# Substitutions in an antibody Fv against a YdeI/OmpD-associated protein

The target is a YdeI/OmpD-associated family protein from an unclassified Chryseobacterium.

Target sequence: GVTLKKAAPTKTEIAVPDEFQNVLDLNKKALDIFQNASPSFRKEYINWIMEAKTETTRNKRMEQAIEWISEGKGRNWKYEKKK

Starting Fv, numbered sequentially along each chain: VH: EVKLHQSGAELVNPGASVKISCKAPGYSYLILNIEWVKQRPGHGLEWIGEINTSSGKTNYNEKFKDKATFTADTSSNTAYMQLSSLTSDDSAVYYCAKSAPAYWGQGTTVTVSS VL: DIELTQSPSSMYASLGERVTITCKASQDIDKFLNWFQQKPGKSPKTLIYHASKLFDGVPSRFSGSGSGQDYSLIISSLEFEDMGIYYCLQYYDTPWTFGGGTKLELK

All structures and binding outcomes are computed predictions, with no experiment behind them.

## Variant 1

Heavy K98A with A100V is predicted to disfavor binding, so the starting Fv remains the working design. Heavy Lys98 forms a salt bridge with target Glu63, and heavy Ala100 rests against target Leu26. The variant cannot be placed reliably. Losing the charge pair is a plausible cause, though the bulkier valine may contribute.

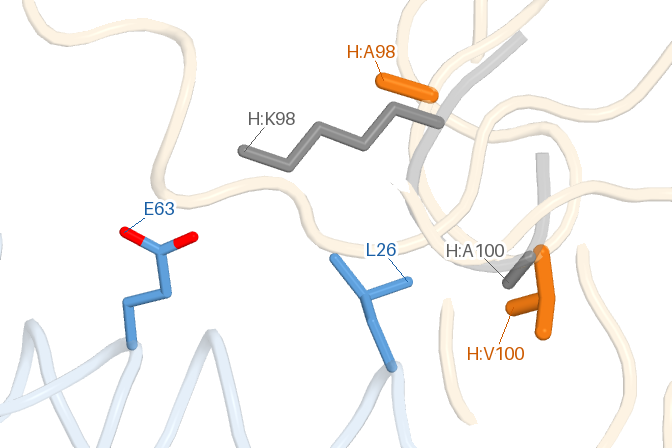
Heavy K98A and A100V near target Leu26 and Glu63, with old side chains gray, new ones orange and target residues blue. Only one of the repeated predictions is pictured each time, with dashes for its possible hydrogen bonds; the text goes by what most predictions agree on, which may be fewer bonds.

## Variant 2

Predicted affinity with heavy L32G and N33P is about unchanged, and neither is kept. Heavy position 32 gives up packing against target Ile66, and both new residues only graze target Asn27. Heavy Ile31 trades target Glu67 for Val23 and Met62, which may compensate.

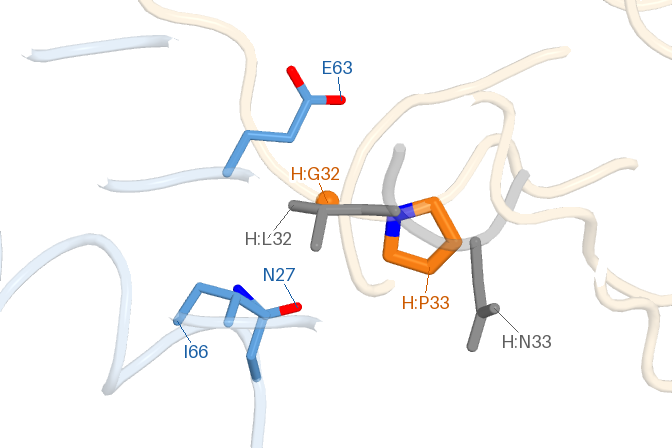
Heavy L32G and N33P beside target Asn27, Glu63 and Ile66.

## Variant 3

The variant with heavy I31L and light F32I and Y92P should bind far less avidly than the working design. Beforehand, heavy Ile31 lies against target Glu63, Gln64 and Glu67, light Phe32 against target Lys28 and Leu31, and light Tyr92 against that same lysine. No dependable pose emerges afterward, possibly because the aromatic surfaces around the lysine are gone.

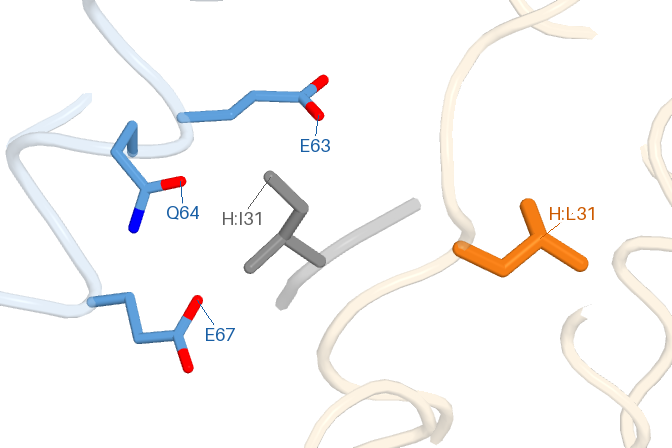
Heavy I31L, overlaid on the earlier pose, with target Glu63, Gln64 and Glu67.

## Variant 4

Heavy S28G with light Y49F and H50R greatly improves predicted affinity, and this variant becomes the working design. Light Arg50 keeps the histidine's packing against target Asp25 and adds a salt bridge, while light Lys53 loses its packing there. Light Phe49 forfeits a hydrogen bond to target Asn22 but still covers Asn22, Asp25 and Leu26. Heavy position 28 only brushes target Glu63 either way. The new charge pair is a likely contributor, though it is not tested alone.

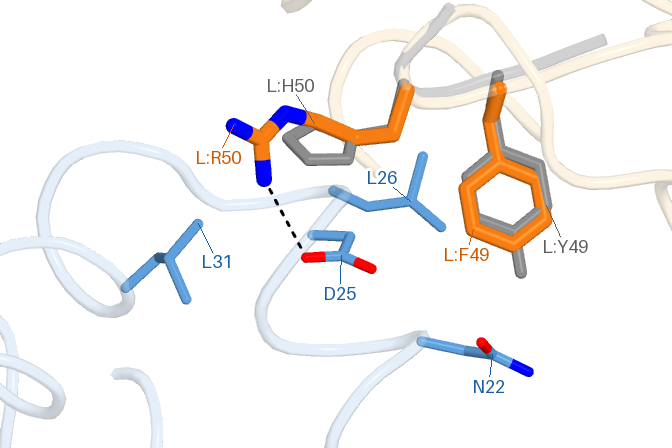
Light Y49F and H50R with target Asn22, Asp25, Leu26 and Leu31.

## Variant 5

With heavy Y27V, L32G and N52G, predicted binding goes up, and all three are carried forward. The pose shifts: heavy Gly32 replaces leucine's packing against target Ile66 and Glu67 with a backbone hydrogen bond to Glu67. Heavy Val27 loses the tyrosine's contact with target Lys60, which heavy Tyr29 takes up, and heavy position 52 stays peripheral. Heavy Ile31 and Asn33 gain packing against target Gln64 and Glu67, respectively. Smaller side chains may let the loops settle against this helix.

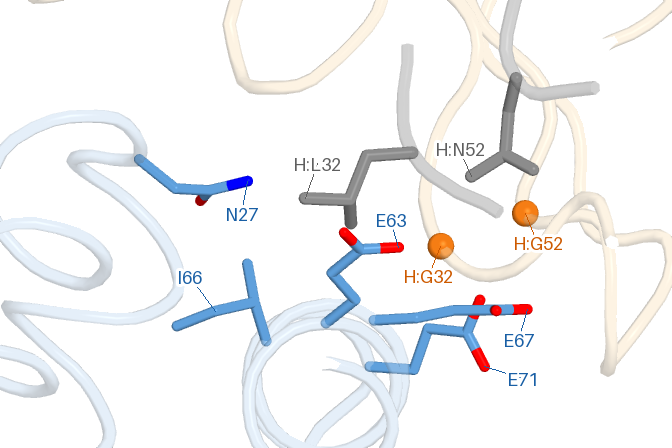
Heavy L32G and N52G near target Ile66, Glu67 and Glu71.

## Variant 6

According to the prediction, light F32D, F49Q and K53W make the binder far worse at holding the target. No reliable pose is found. The substitutions remove the rings covering target Leu26 and Leu31, along with the lysine that bonds to target Asn22 and Asp25, so both nonpolar and charge complementarity probably suffer.

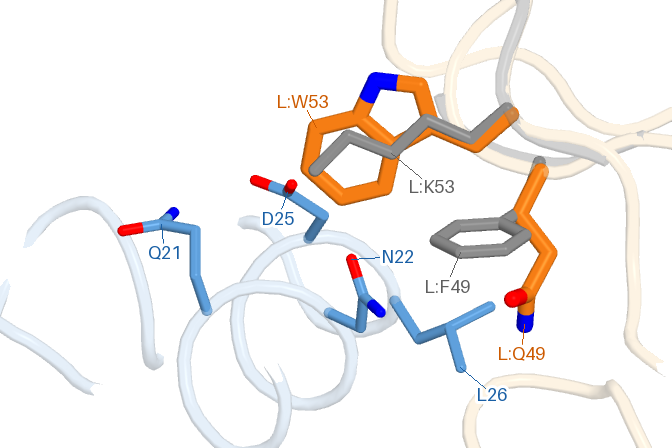
Light K53W and F49Q, overlaid on the earlier pose, with target Asn22, Asp25 and Leu26.

## Variant 7

Heavy S54N with light R50N and Y91K is predicted to strongly disfavor binding. In the working design, heavy Ser54 makes a backbone hydrogen bond to target Glu67, and light Arg50 pairs with target Asp25. Light Tyr91 hydrogen-bonds to that aspartate's backbone and lies against it and target Leu26. The variant has no trustworthy placement, perhaps because this light-chain grip is lost.

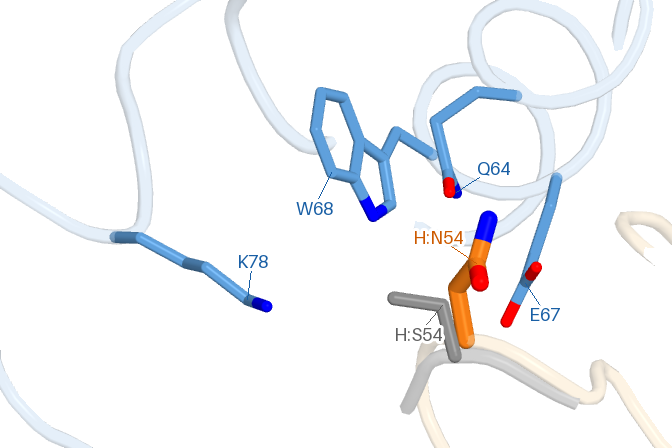
Heavy S54N, overlaid on the earlier pose, with target Gln64, Glu67 and Trp68.

## Variant 8

Predicted affinity with heavy I31V and G52V and light F32Y declines from the working design. Heavy Ile31 spans target Lys60, Glu63 and Gln64, whereas valine merely grazes Glu67, and heavy Val52 makes no lasting contact. Heavy Gly32 and Asn33 lose their hold on target Glu67, although heavy Ser54 gains a hydrogen bond to it. Light Tyr32 preserves the phenylalanine's contacts, suggesting that the cost lies in the heavy chain.

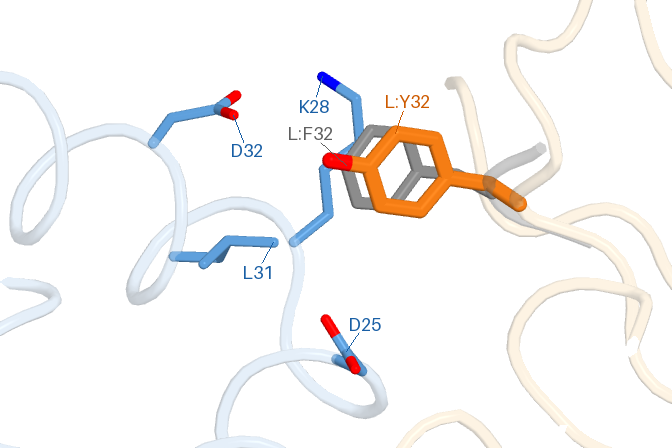
Light F32Y beside target Asp25, Lys28, Leu31 and Asp32.

## Variant 9

The variant with heavy G32N and S54Y and light Y91R is expected to bind far less avidly. Its pose is uncertain. Larger side chains may disturb the backbone hydrogen bonds from heavy Gly32 and Ser54 to target Glu67, and arginine may replace the light Tyr91 ring poorly beside target Leu26.

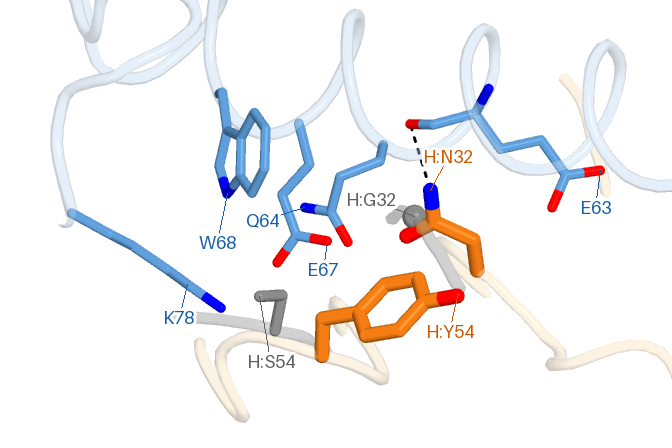
Heavy S54Y and G32N with target Glu63, Gln64, Glu67 and Trp68.

## Variant 10

Light F49Y with Y91L weakens predicted affinity. Light Tyr49 covers the same residues as phenylalanine, but light Leu91 loses the hydrogen bond to the target Asp25 backbone and only skims Leu26 and Lys28. That loss appears to outweigh new contacts between heavy Ser54 and target Trp68.

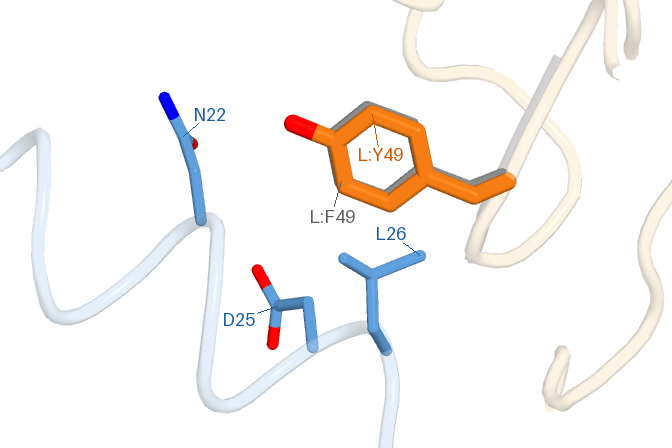
Light F49Y with target Asn22, Asp25 and Leu26.

## Variant 11

With heavy S54I and light F32G and Y92F, modelled binding goes down sharply. Light Gly32 abandons target Lys28 and Leu31, and light Phe92 scarcely reaches the lysine that tyrosine held. The pose shifts, with heavy Ile54 keeping its backbone bond to target Glu67 and meeting Glu63 and Gln64, while heavy Gly32 loses its own bond. The added packing seemingly cannot offset these losses.

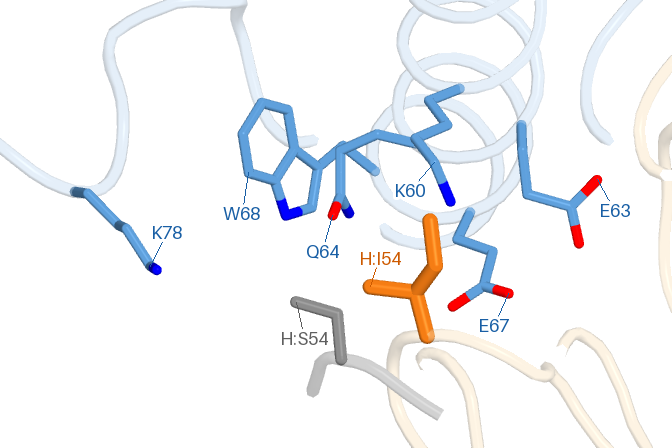
Heavy S54I near target Glu63, Gln64, Glu67 and Trp68.

## Variant 12

According to the prediction, heavy G32Y with light N34M and F49R makes the binder much worse at holding the target. Heavy Tyr32 loses the backbone bond to target Glu67 and only brushes Glu63. Heavy Asn33 and Thr53 also release target Glu67, which may explain much of the drop. Light Arg49 gains a hydrogen bond to target Asn22 but no longer covers Asp25, and light position 34 remains marginal.

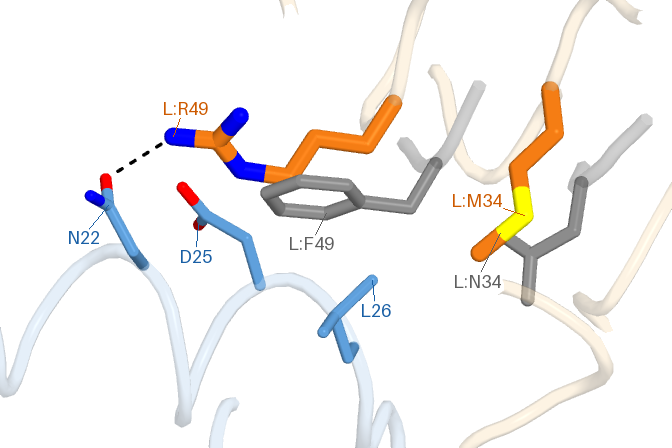
Light F49R and N34M beside target Asn22, Asp25 and Leu26.

## Variant 13

Heavy G52L with light F49Y is predicted to strongly disfavor binding. Light Tyr49 again preserves the existing packing. Heavy Leu52 reaches target Glu71, but heavy Ile31 leaves target Gln64, and heavy Asn33 and Thr53 lose contacts with target Glu67. Bulk at heavy position 52 may displace its neighbors from the helix.

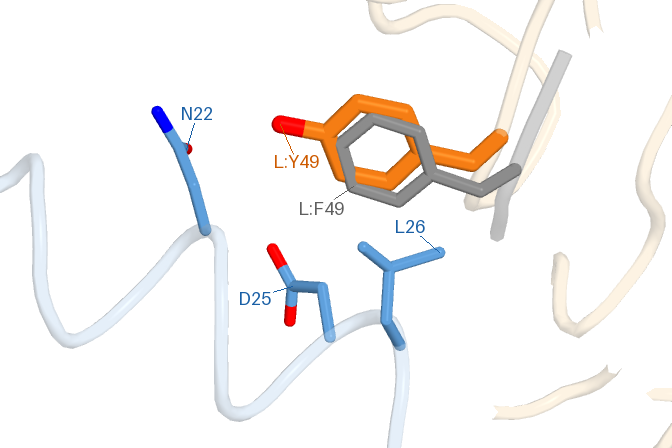
Light F49Y alongside target Asn22, Asp25 and Leu26.

## Variant 14

Predicted affinity with heavy I31T and N33H improves, and both enter the working design. Heavy Thr31 exchanges isoleucine's packing along target Lys60, Glu63 and Gln64 for a hydrogen bond to Glu63. Heavy His33 rests against target Glu67 as asparagine did, and heavy Ser54 gains a hydrogen bond to target Trp68. A small hydroxyl side chain plausibly suits this acidic surface better than a hydrocarbon.

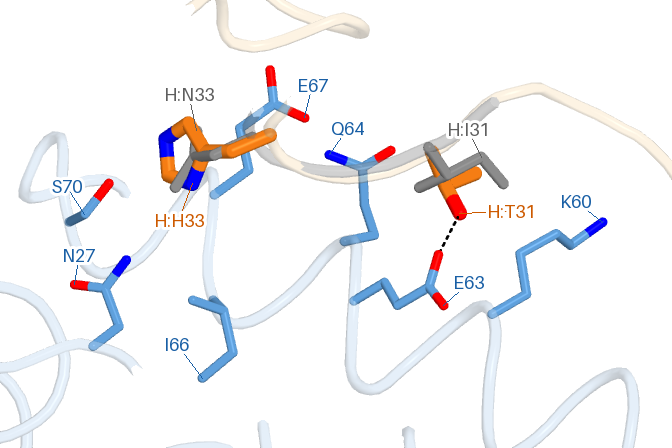
Heavy N33H and I31T with target Lys60, Glu63, Gln64 and Glu67.

## Variant 15

The heavy G52N and S54K variant should bind far less avidly than the working design. Heavy Asn52 hydrogen-bonds to target Glu67, and heavy Lys54 swaps serine's bonds to target Glu67 and Trp68 for a salt bridge with Glu63. However, the pose moves, and heavy Thr31, His33 and Thr53 lose their contacts with these glutamates. The new charge pair apparently does not repay the disrupted network.

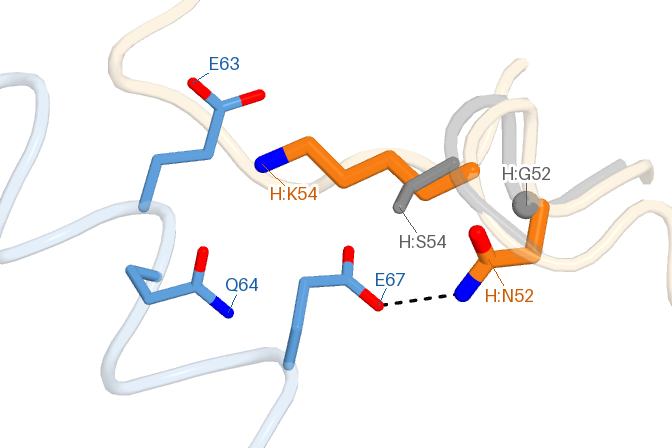
Heavy S54K and G52N, with the earlier binder overlaid on the new pose, near target Glu63, Gln64 and Glu67.

## Variant 16

Heavy P101Y with light R50Y and Y91S weakens computed affinity. Heavy Tyr101 loses proline's packing against target Glu63, although heavy Ser99 gains a hydrogen bond there. Light Tyr50 still meets target Asp25 but cannot form a salt bridge, and light Ser91 only grazes target Leu26 and Lys28. A looser hold on the aspartate probably contributes.

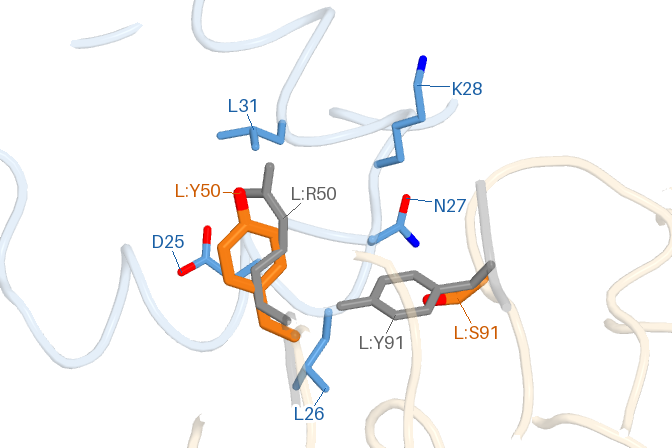
Light Y91S and R50Y with target Asp25, Leu26 and Lys28.

## Variant 17

With heavy T31Q and H33Y, predicted binding goes down. Heavy Gln31 lies against target Glu63 and Gln64 without threonine's hydrogen bond. Heavy Tyr33 keeps target Glu67, reaches Ser70 and hydrogen-bonds to Glu71, while heavy Ser54 and Lys57 lose target Trp68 and Glu71, respectively. With such mixed gains and losses, the contacts do not clearly explain the decline.

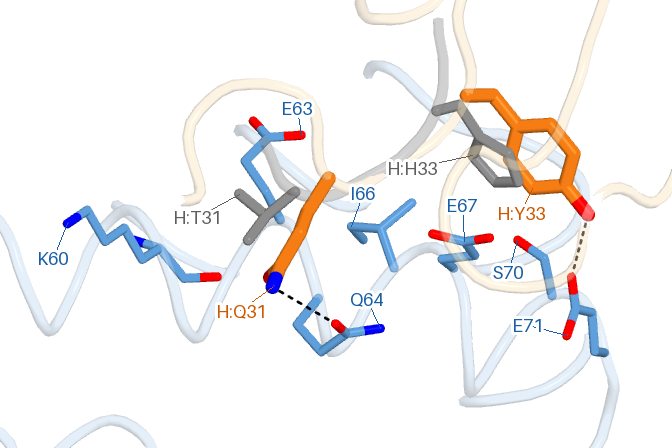
Heavy H33Y and T31Q near target Glu63, Gln64, Glu67, Ser70 and Glu71.

## Final design and target preferences

Variant 14 is the best overall and is predicted to bind far better than the starting Fv. It carries heavy Y27V, S28G, I31T, L32G, N33H and N52G, and light Y49F and H50R.

Final sequence: VH: EVKLHQSGAELVNPGASVKISCKAPGVGYLTGHIEWVKQRPGHGLEWIGEIGTSSGKTNYNEKFKDKATFTADTSSNTAYMQLSSLTSDDSAVYYCAKSAPAYWGQGTTVTVSS VL: DIELTQSPSSMYASLGERVTITCKASQDIDKFLNWFQQKPGKSPKTLIFRASKLFDGVPSRFSGSGSGQDYSLIISSLEFEDMGIYYCLQYYDTPWTFGGGTKLELK

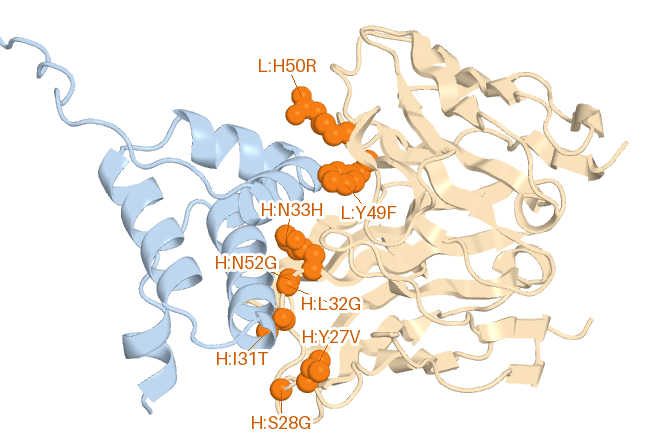
The final complex, with the target pale blue, the binder pale orange and side chains that differ from the start as orange spheres.

On the light chain, the predictions favor positive charge and aromatic rings. Arg50 and Lys53 pair with target Asp25, Phe49 and Tyr91 cover target Asp25 and Leu26, and Phe32 and Tyr92 meet target Lys28. Light Tyr91 also bonds to the target backbone, and every variant replacing it fares worse.

On the heavy chain, they favor compact loops that offer hydrogen bonds to the acidic helix. Thr31, Lys98 and Pro101 engage target Glu63 through a hydroxyl, a positive charge and packing, while Ala100 meets target Leu26. Heavy Gly32, Thr53, Ser54 and Ser55 make backbone bonds to target Glu67, with heavy His33 resting against it, and the serines also reach target Trp68 and Glu71.

The predictions argue against enlarging heavy Gly32, Gly52 or Ser54, stripping the light-chain rings, or removing the charges that face target Asp25 and Glu63. Because every variant combines substitutions, these single-position preferences remain inferences.